Substitutions in a nanobody against a colicin D immunity domain protein

The target is a colicin D immunity protein domain-containing protein from Mycobacteriales.

Target sequence: MTHQNNAEPQGLTLYEDILRRFISGEIDAPTFESEYLTTFKSEKTRFGPPVFDLLDALFADVDDYVADAQLRAEAGGLDDEQLRQRASATYRRLFTER

Starting nanobody, numbered sequentially rather than by an antibody scheme: QVQLQESGGGLVQPGGSLRLSCAASGFTLSDYPMSWVRQAPGEGREWVSDITRRGKFTFYADSVKGRFTIARDNVKNTLYLLMDSLKSDDTAVYYCARRKDMQIGHLGVFDHWGQGTQVTVSS

Predicted complex (target, then binder):
């Protein structure tokens, strides 16, 4: 039998979908930023600390994302692929680590 | 030594405006998300507003949305709360607080608080 993530809490379906689409390249980083912000801002589920801490850390990465290369060179921040790597790590810890 | 010092409170009539300031010392403000929290007499602390480290996102309690604006000036190491259309229900001690996380719509984890500044809205 293939393994399921037995730790997946209720209400994570939207996050799984958004993360998977960004990781695969179906959506780009600006679209991911917008969808993640909307989902996180409207979130009504009270996740426990292990899950919430992962989602909150990724929000901090979204805040640190700077799409414009010139602004990023001057002020720092994550580029598209660094943000994708952060999203990938979050996805693994929430949904695929068993 | 980490310190947060609020100022700019006072007595104001309903419909009036105030700008609160929070001077940070002993740490770099831009490394932390920040909040304003208030406490009315005889009540618990009520979250008012959050701002992310870069200031890219801001969030407000429903009770203040549209009337209050949180801002940060990371060069001056100072946090602000611009309060317009003040009501008697806004009477409280206002605190700035340093956050460890961004629990939007939930109480966050705050590791440092200021001394507070009194805002009194009275006709």
């Amino acid at each position: 039998m293939t393994h399921q993530n037995n730790a997946e809490p209720q209400g994570l379906t939207l996050y799984e979908d958004i993360l998977r689409r960004f990781i695969s390249g179906e959506i780009d980083a600006p679209t991911f930023e917008s969808e993640y912000l909307t989902t996180f801002k409207s979130e009504k589920t009270r996740f426990g600390p292990p899950v919430f801490d992962l989602l909150d850390a990724l929000f901090a990465d979204v805040d640190d994302y700077v799409a414009d290369a010139q602004l990023r060179a001057e002020a720092g921040g994550l580029d598209d692929e660094q943000l994708r790597q952060r999203a990938s790590a979050t996805y693994r810890r929430l949904f695929t680590e068993r | 030594q980490v310190q947060l010092q609020e100022s700019g409170g006072g007595l104001v009539q309903p419909g009036g405006s105030l700008r609160l300031s929070c001077a940070a010392s002993g740490f770099t403000l831009s490394d932390y998300p920040m909040s304003w929290v208030r406490q009315a007499p005889g009540e618990g602390r009520e979250w008012v507003s959050d701002i992310t480290r870069r200031g890219k996102f801001t969030f407000y309690a429903d009770s203040v949305k549209g009337r209050f604006t949180i801002a940060r000036d990371n060069v001056k190491n100072t946090l602000y709360l611009l309060m317009d259309s003040l009501k008697s229900d806004d009477t409280a001690v206002y605190y700035c607080a340093r956050r460890k996380d961004m629990q939007i719509g939930h109480l966050g984890v705050f590791d440092h608080w200021g001394q507070g500044t009194q805002v009194t809205v009275s006709s």

All structures here, and every verdict on whether binding rises, falls or holds, are computed rather than measured.

Round 1. The binder's K56, in CDR2, forms a salt bridge with target E33 and hydrogen-bonds to the backbone of target V62 and Y65. In CDR3, D101 lies near the like-charged target D56, and G105 has no steady contact. What does K56A/D101R/G105P do?

Prediction: The variant is a far poorer predicted binder than the start, which remains the working design. It cannot be placed reliably on the target. Losing the lysine's polar contacts is a plausible cause, though the other substitutions may contribute.

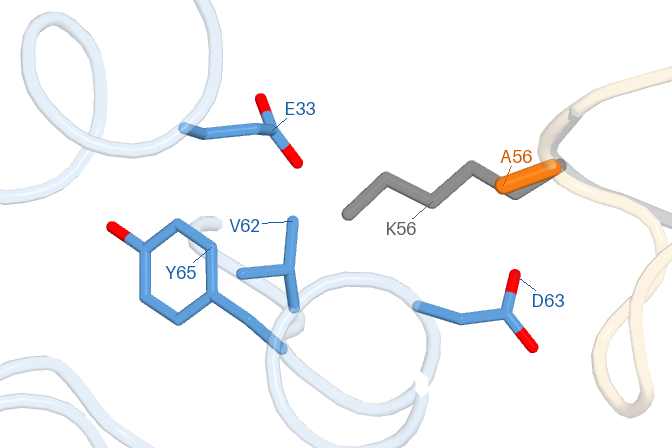
K56A laid onto the earlier pose near target E33, V62, D63 and Y65, with the old side chain gray, the new one orange and target residues blue. Here and below, any dashes link polar atoms that lie close in one sampled model; only those that persist from model to model count as bonds in the text.

Round 2. The ring of binder F57, in CDR2, rests against target helix residues E33, L37, V62 and D63. How does F57L fare?

Prediction: It is expected to be a weaker binder. The pose shifts, leucine meets target L37, K41 and F59, and binder M102 loses its backbone hydrogen bond to target D56. Leucine probably cannot fill the ring's space, and new contacts elsewhere do not compensate.

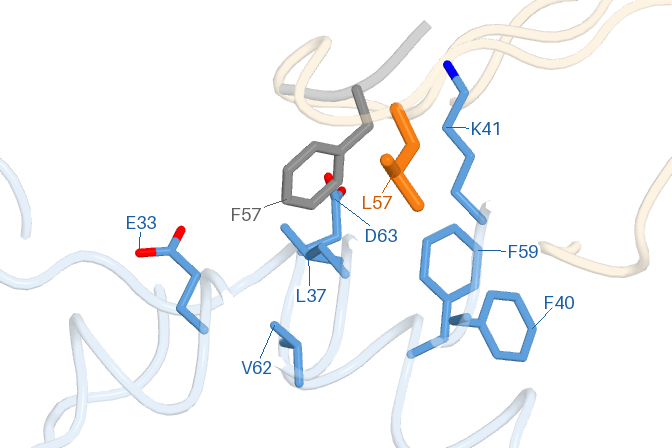
F57L among target E33, L37, K41, F59, V62 and D63.

Round 3. Binder T52 touches target F59 and hydrogen-bonds to target D63, which binder F57 also contacts. Binder Q103 lies against target F52. What follows from T52N/F57W/Q103W?

Prediction: This is a much poorer predicted binder, with no dependable pose. Every new side chain is larger, so crowding is possible, but no single substitution can be blamed.

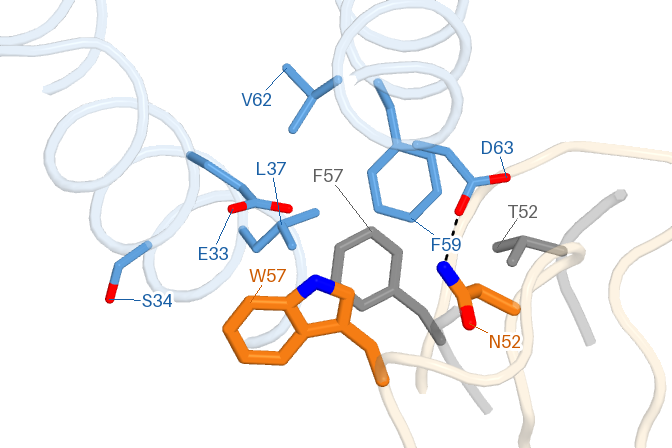
F57W and T52N with target E33, L37, F59 and D63.

Round 4. Binder Q103, in CDR3, contacts only target F52. What happens with Q103R?

Prediction: The result is a far better predicted binder and becomes the working design. Arginine stays against target F52 and adds a hydrogen bond to the backbone of target F47, in a loop. Elsewhere, binder M102 reaches target F40, and hydrogen bonds appear from binder H106 to target R46 and from the binder's K56 backbone to target D63. The longer side chain probably helps by spanning both helix and loop.

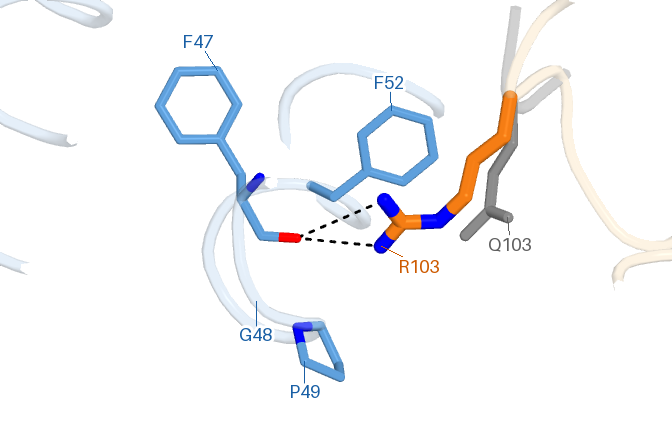
Q103R beside target F47, G48, P49 and F52.

Round 5. Binder T52, R54 and K56 all hydrogen-bond to target D63, while R54 pairs with target D64 and K56 with target E33. What is the effect of T52N/R54H/K56N?

Prediction: A far weaker binder is expected, and its position on the target is uncertain. Stripping this much positive charge from CDR2 probably suits the acidic surface poorly.

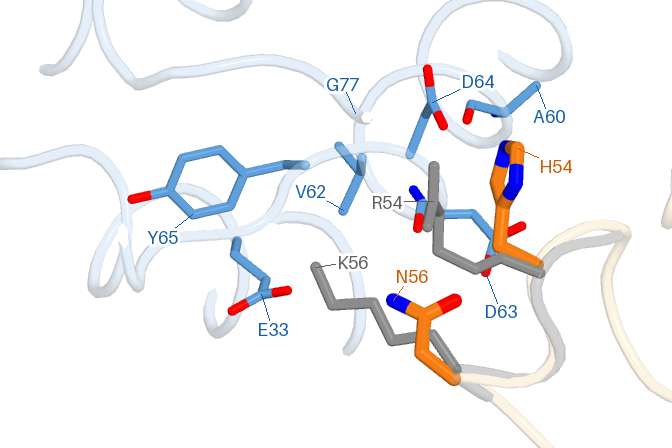
R54H and K56N overlaid on the earlier pose, with target E33, D63, D64 and Y65.

Round 6. Binder K56 links target E33 to the backbone around target D63. Binder M102 nestles against target F40 and F59, its backbone bonded to target D56. How does K56Y/M102F compare?

Prediction: It is a much poorer predicted binder, and no trustworthy complex emerges. Tyrosine cannot supply the lysine's salt bridge, and a rigid ring may fit less well than flexible methionine.

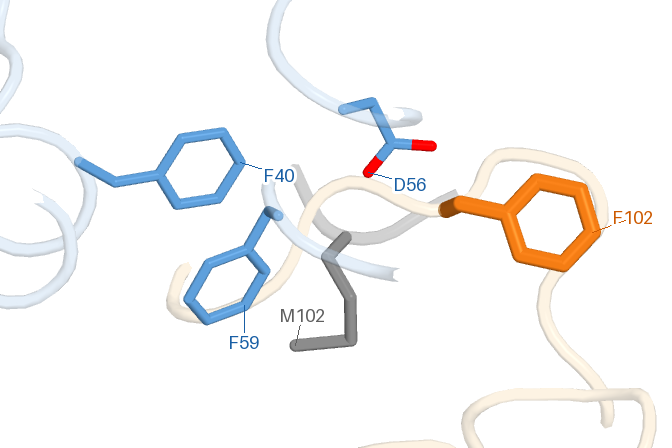
M102F laid onto the earlier pose, with target F40, D56 and F59.

Round 7. Binder R54 lies along target D63, D64 and V66, making a salt bridge with D64, and binder D101 now touches target F52. What does R54D/D101F bring?

Prediction: The variant is expected to be a far weaker binder, and its pose is unresolved. An aspartate facing target D63 and D64 would probably be repelled, although the phenylalanine's share is unknown.

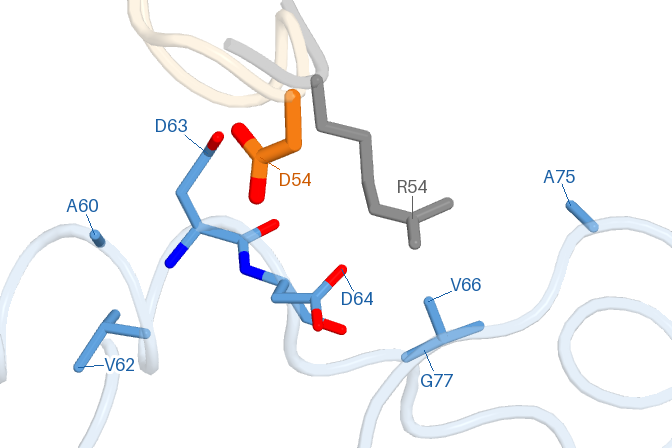
R54D superimposed on the earlier pose, near target D63, D64 and V66.

Round 8. The binder's T52 side chain and R54 backbone both hydrogen-bond to target D63, and binder D101 sits by target F52. What about T52L/R54Y/D101Q?

Prediction: This too is a far poorer predicted binder, lacking a reliable placement. Leucine has no hydroxyl to offer target D63, and added bulk at binder positions 52 and 54 may unseat the loop.

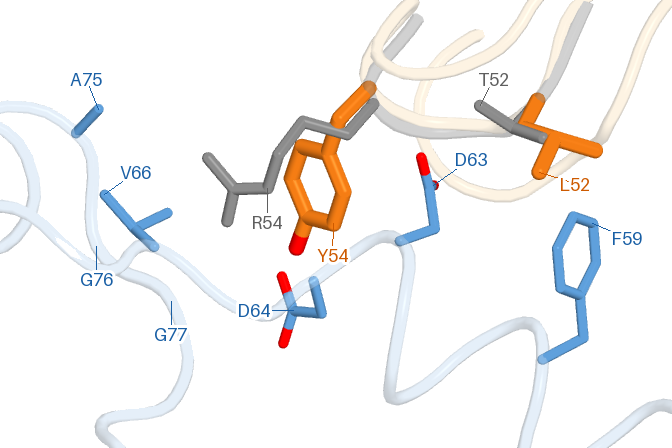
R54Y and T52L overlaid on the earlier pose, with target F59, D63, D64 and V66.

Round 9. Binder G55 only grazes target D63, while binder F57 covers target E33, L37, F59, V62 and D63. How does G55Y/F57M turn out?

Prediction: It is expected to be a much weaker binder, with no clear binding geometry. Glycine may permit a turn that tyrosine resists, or methionine may poorly replace the flat ring.

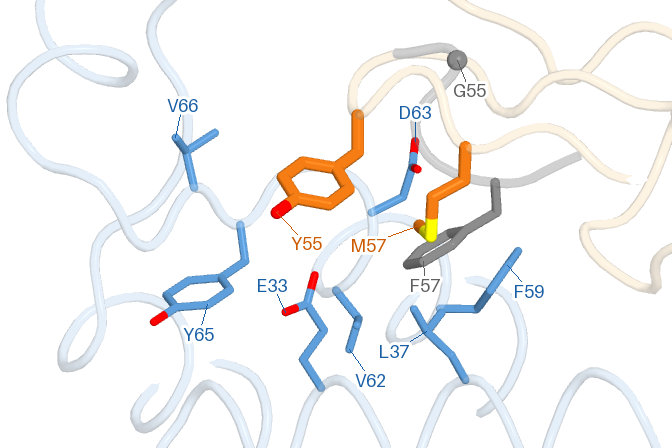
F57M and G55Y with target E33, L37, F59, D63 and Y65.

Round 10. Binder T52 contacts target F59 as well as hydrogen-bonding to target D63, and binder D101 touches target F52. What comes of T52S/D101K?

Prediction: The pair makes a poorer predicted binder. Serine keeps the hydrogen bond but loses target F59, while lysine keeps target F52 and gains a salt bridge with target D53. Threonine's methyl group may provide useful packing, and the new charge pair does not secure a net gain.

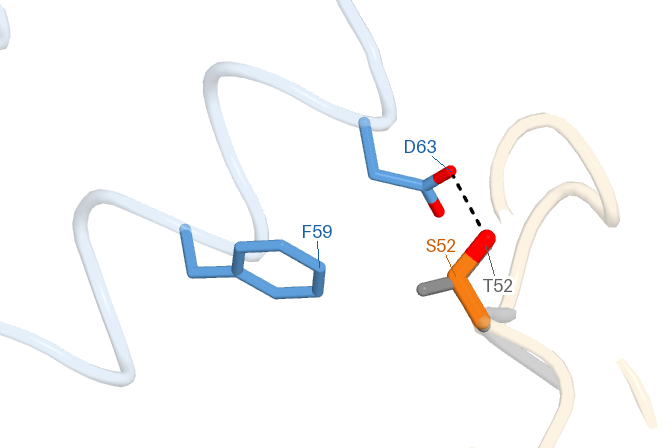
T52S beside target F59 and D63.

Round 11. Binder R53 and R54 both hydrogen-bond to target D63 through their backbones. R54 also touches target V66 and forms a salt bridge with target D64. What does R53Q/R54K do?

Prediction: The variant is expected to be a stronger binder, and both substitutions enter the working design. The backbone bonds persist and lysine lies against target D63 and D64, but the salt bridge and the target V66 contact are gone. These contacts do not explain the gain, though they suggest that this salt bridge is dispensable.

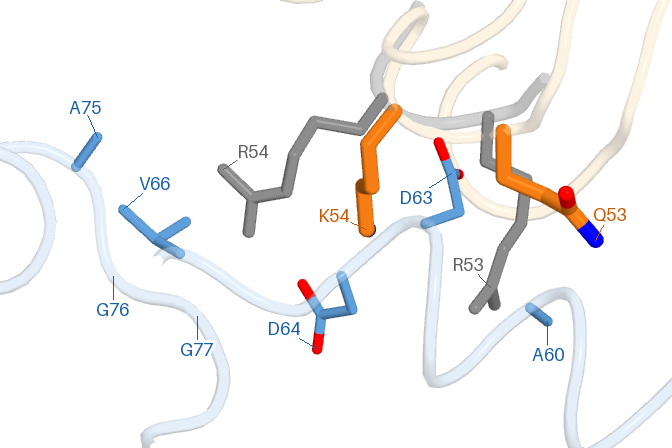
R54K and R53Q near target D63, D64 and V66.

Round 12. Binder D101 touches target F52. Binder H106, despite the bond seen in round 4, has no steady target contact, and neither does binder F110. How does D101N/H106D/F110I fare?

Prediction: It is a better predicted binder and takes over as the working design. N101 stays against target F52, D106 forms a salt bridge with target R46, and I110 makes no lasting contact. Binder R103 now also lies against target R46, despite their like charges. The new aspartate may offset that repulsion, and asparagine removes a negative charge near target D56, but the contributions cannot be separated.

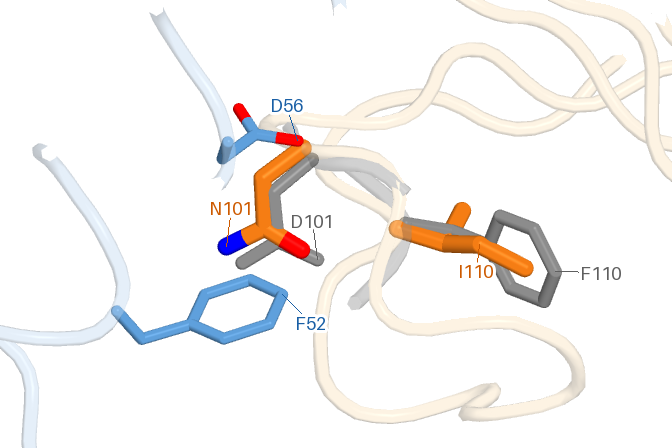
D101N and F110I, shown with target F52 and D56.

Round 13. The binder's F59 leans on target L37, K41 and the target's own F59. What is the effect of F59Q?

Prediction: A weaker binder is expected. Glutamine merely brushes target K41, while binder F57 loses target E33 and binder I104 loses target F40. The ring probably both covers a hydrophobic patch and steadies its neighbours.

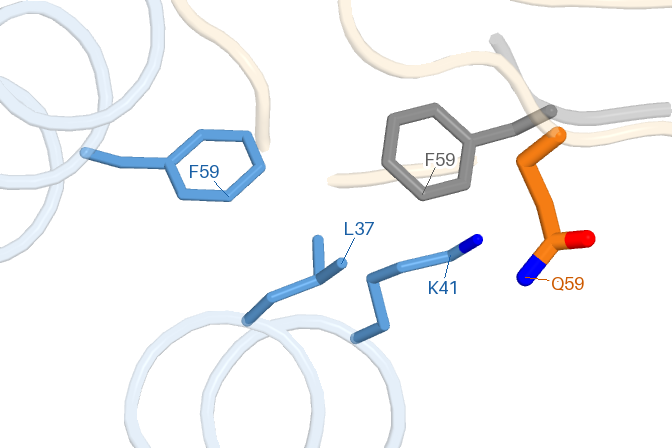
Binder F59Q with target L37, K41 and F59.

Round 14. Binder K54 sits against target D63 and D64, and binder M102 against target F40 and F59. What happens with K54Y/M102F?

Prediction: This is a far poorer predicted binder. Both rings retain the old contacts, including the backbone hydrogen bonds, yet binder F57, F59 and R103 lose touch with target E33, L37 and R46, respectively. Extra bulk may disturb the wider fit, and the lost positive charge may also matter.

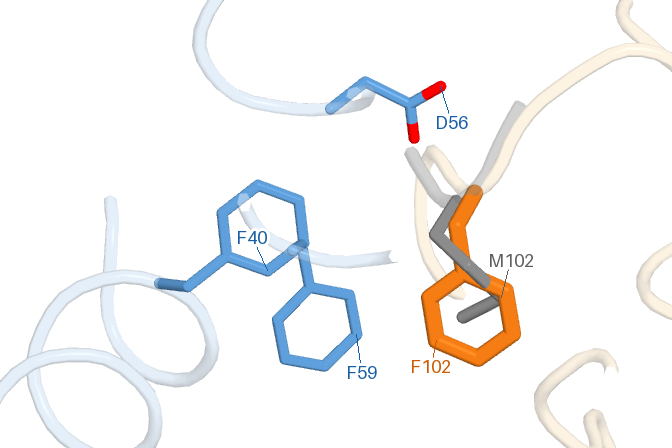
M102F beside target F40, D56 and F59.

Round 15. Binder F57 and F59 share the patch around target L37 and F59. Binder R103 contacts target R46 and F52 and bonds to the backbone of target F47. How does F57L/F59Y/R103Y compare?

Prediction: It is expected to be a much weaker binder. Y103 preserves the arginine's packing and hydrogen bond, but L57 gives up target E33, V62 and D63, and Y59 retains only target K41. The salt bridge from binder D106 to target R46 also disappears. Poorer hydrophobic coverage is a likely contributor, consistent with F57L alone.

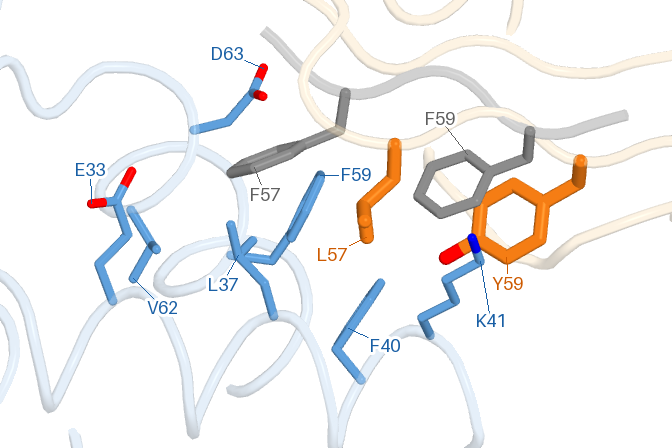
F57L and F59Y among target E33, L37, K41, F59 and V62.

Round 16. Binder T52, K56 and F57 surround target D63, with K56 also paired to target E33. What follows from T52R/K56M/F57H?

Prediction: The outcome is a far poorer predicted binder. R52 gains a salt bridge with target D56 but lacks threonine's hydrogen bond to target D63. M56 only skims target D63, and H57 keeps the old ring's partners except target V62. The new charge pair apparently cannot replace the lost polar network.

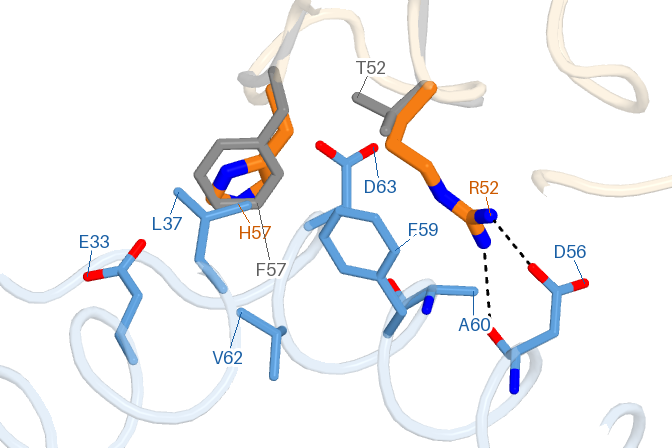
F57H and T52R with target E33, L37, D56, F59 and D63.

Round 17. Binder N101 rests against target F52. What does N101I do?

Prediction: The variant is expected to be a far weaker binder. Isoleucine touches target F52 and D56, and binder R103 loses its packing against target R46. A branched, nonpolar group may sit badly beside the target's aspartate, although these modest contact changes hardly explain so large a drop.

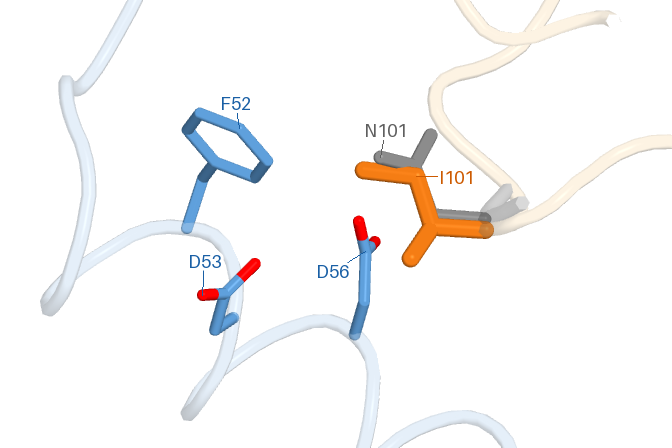
N101I near target F52, D53 and D56.

Round 18. Binder T52 hydrogen-bonds to target D63, binder K56 pairs with target E33, and binder F57 covers target L37, F59 and V62. What about T52Y/K56D/F57R?

Prediction: It is a much poorer predicted binder, with no credible pose to inspect. Plausibly, aspartate repels target E33, arginine brings charge onto a hydrophobic patch, and tyrosine crowds the threonine's site.

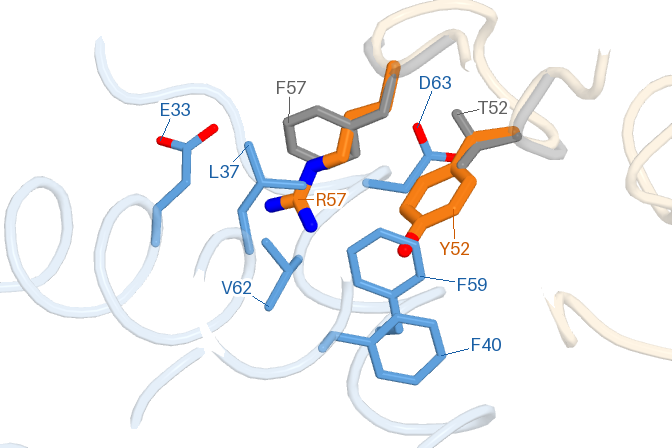
F57R and T52Y laid onto the earlier pose, with target E33, L37, F59, V62 and D63.

Round 19. Binder K56 reaches target E33 and the backbone of target V62 and Y65, while binder F57 spans target E33, L37, F59, V62 and D63. How does K56R/F57L turn out?

Prediction: A far weaker binder is expected. Arginine bonds to the backbone of target D63, D64 and Y65 but forms no salt bridge with target E33. Leucine keeps only target L37 and F59, and binder F59 loses target L37. Positive charge alone may not suffice at binder position 56, though F57L is already unfavorable by itself.

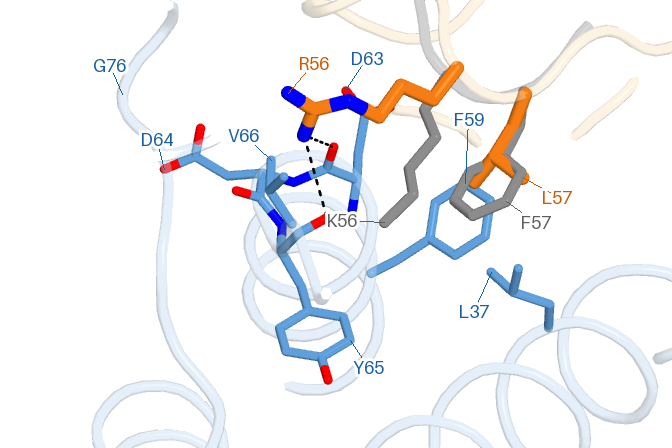
K56R and F57L with target L37, F59, D63, D64 and Y65.

The best design overall is the working design from round 12. It carries R53Q/R54K/D101N/Q103R/H106D/F110I and is a far better predicted binder than the start, with a confidently modelled interface.

Final sequence: QVQLQESGGGLVQPGGSLRLSCAASGFTLSDYPMSWVRQAPGEGREWVSDITQKGKFTFYADSVKGRFTIARDNVKNTLYLLMDSLKSDDTAVYYCARRKNMRIGDLGVIDHWGQGTQVTVSS

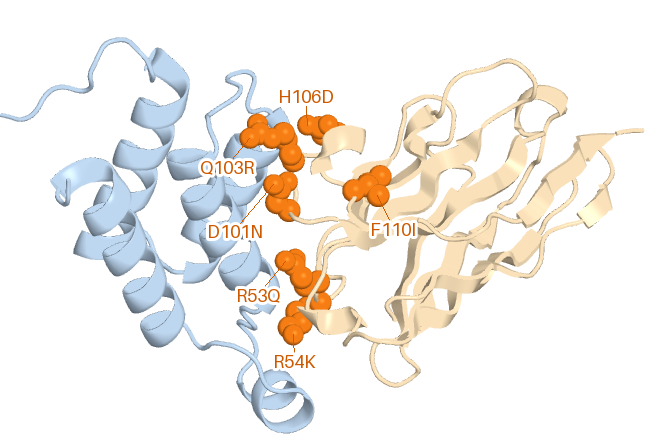
The whole final complex, with the target pale blue, the binder pale orange and side chains that differ from the start as orange spheres.

The predictions favor a CDR2 that closes around target D63, using the hydroxyl of binder T52 and the backbone at positions 53, 54 and 56. They favor lysine at binder position 56, where it joins target E33 to nearby target backbone, and glutamine and lysine together over arginines at 53 and 54. Phenylalanines at binder positions 57 and 59 cover the hydrophobic patch around target L37 and F59, and each is supported by a single substitution that lowers predicted binding.

In CDR3, the clearest preference is for arginine over glutamine at 103, reaching target F52 and the backbone of target F47. Small, polar asparagine is strongly preferred to isoleucine at binder position 101. Binder M102 and I104 supply nonpolar contact with target F40, and an aspartate at binder position 106 complements target R46, although none of these is tested alone.

The predictions disfavor acidic residues facing target E33, D63 and D64, smaller or polar replacements for the CDR2 phenylalanines, and bulky rings at binder positions 52, 54, 56 and 102. Much of that evidence comes from combined substitutions, so it is less certain for any one position. An added salt bridge does not by itself signal a better predicted binder, especially when existing packing or hydrogen bonds are lost along with it.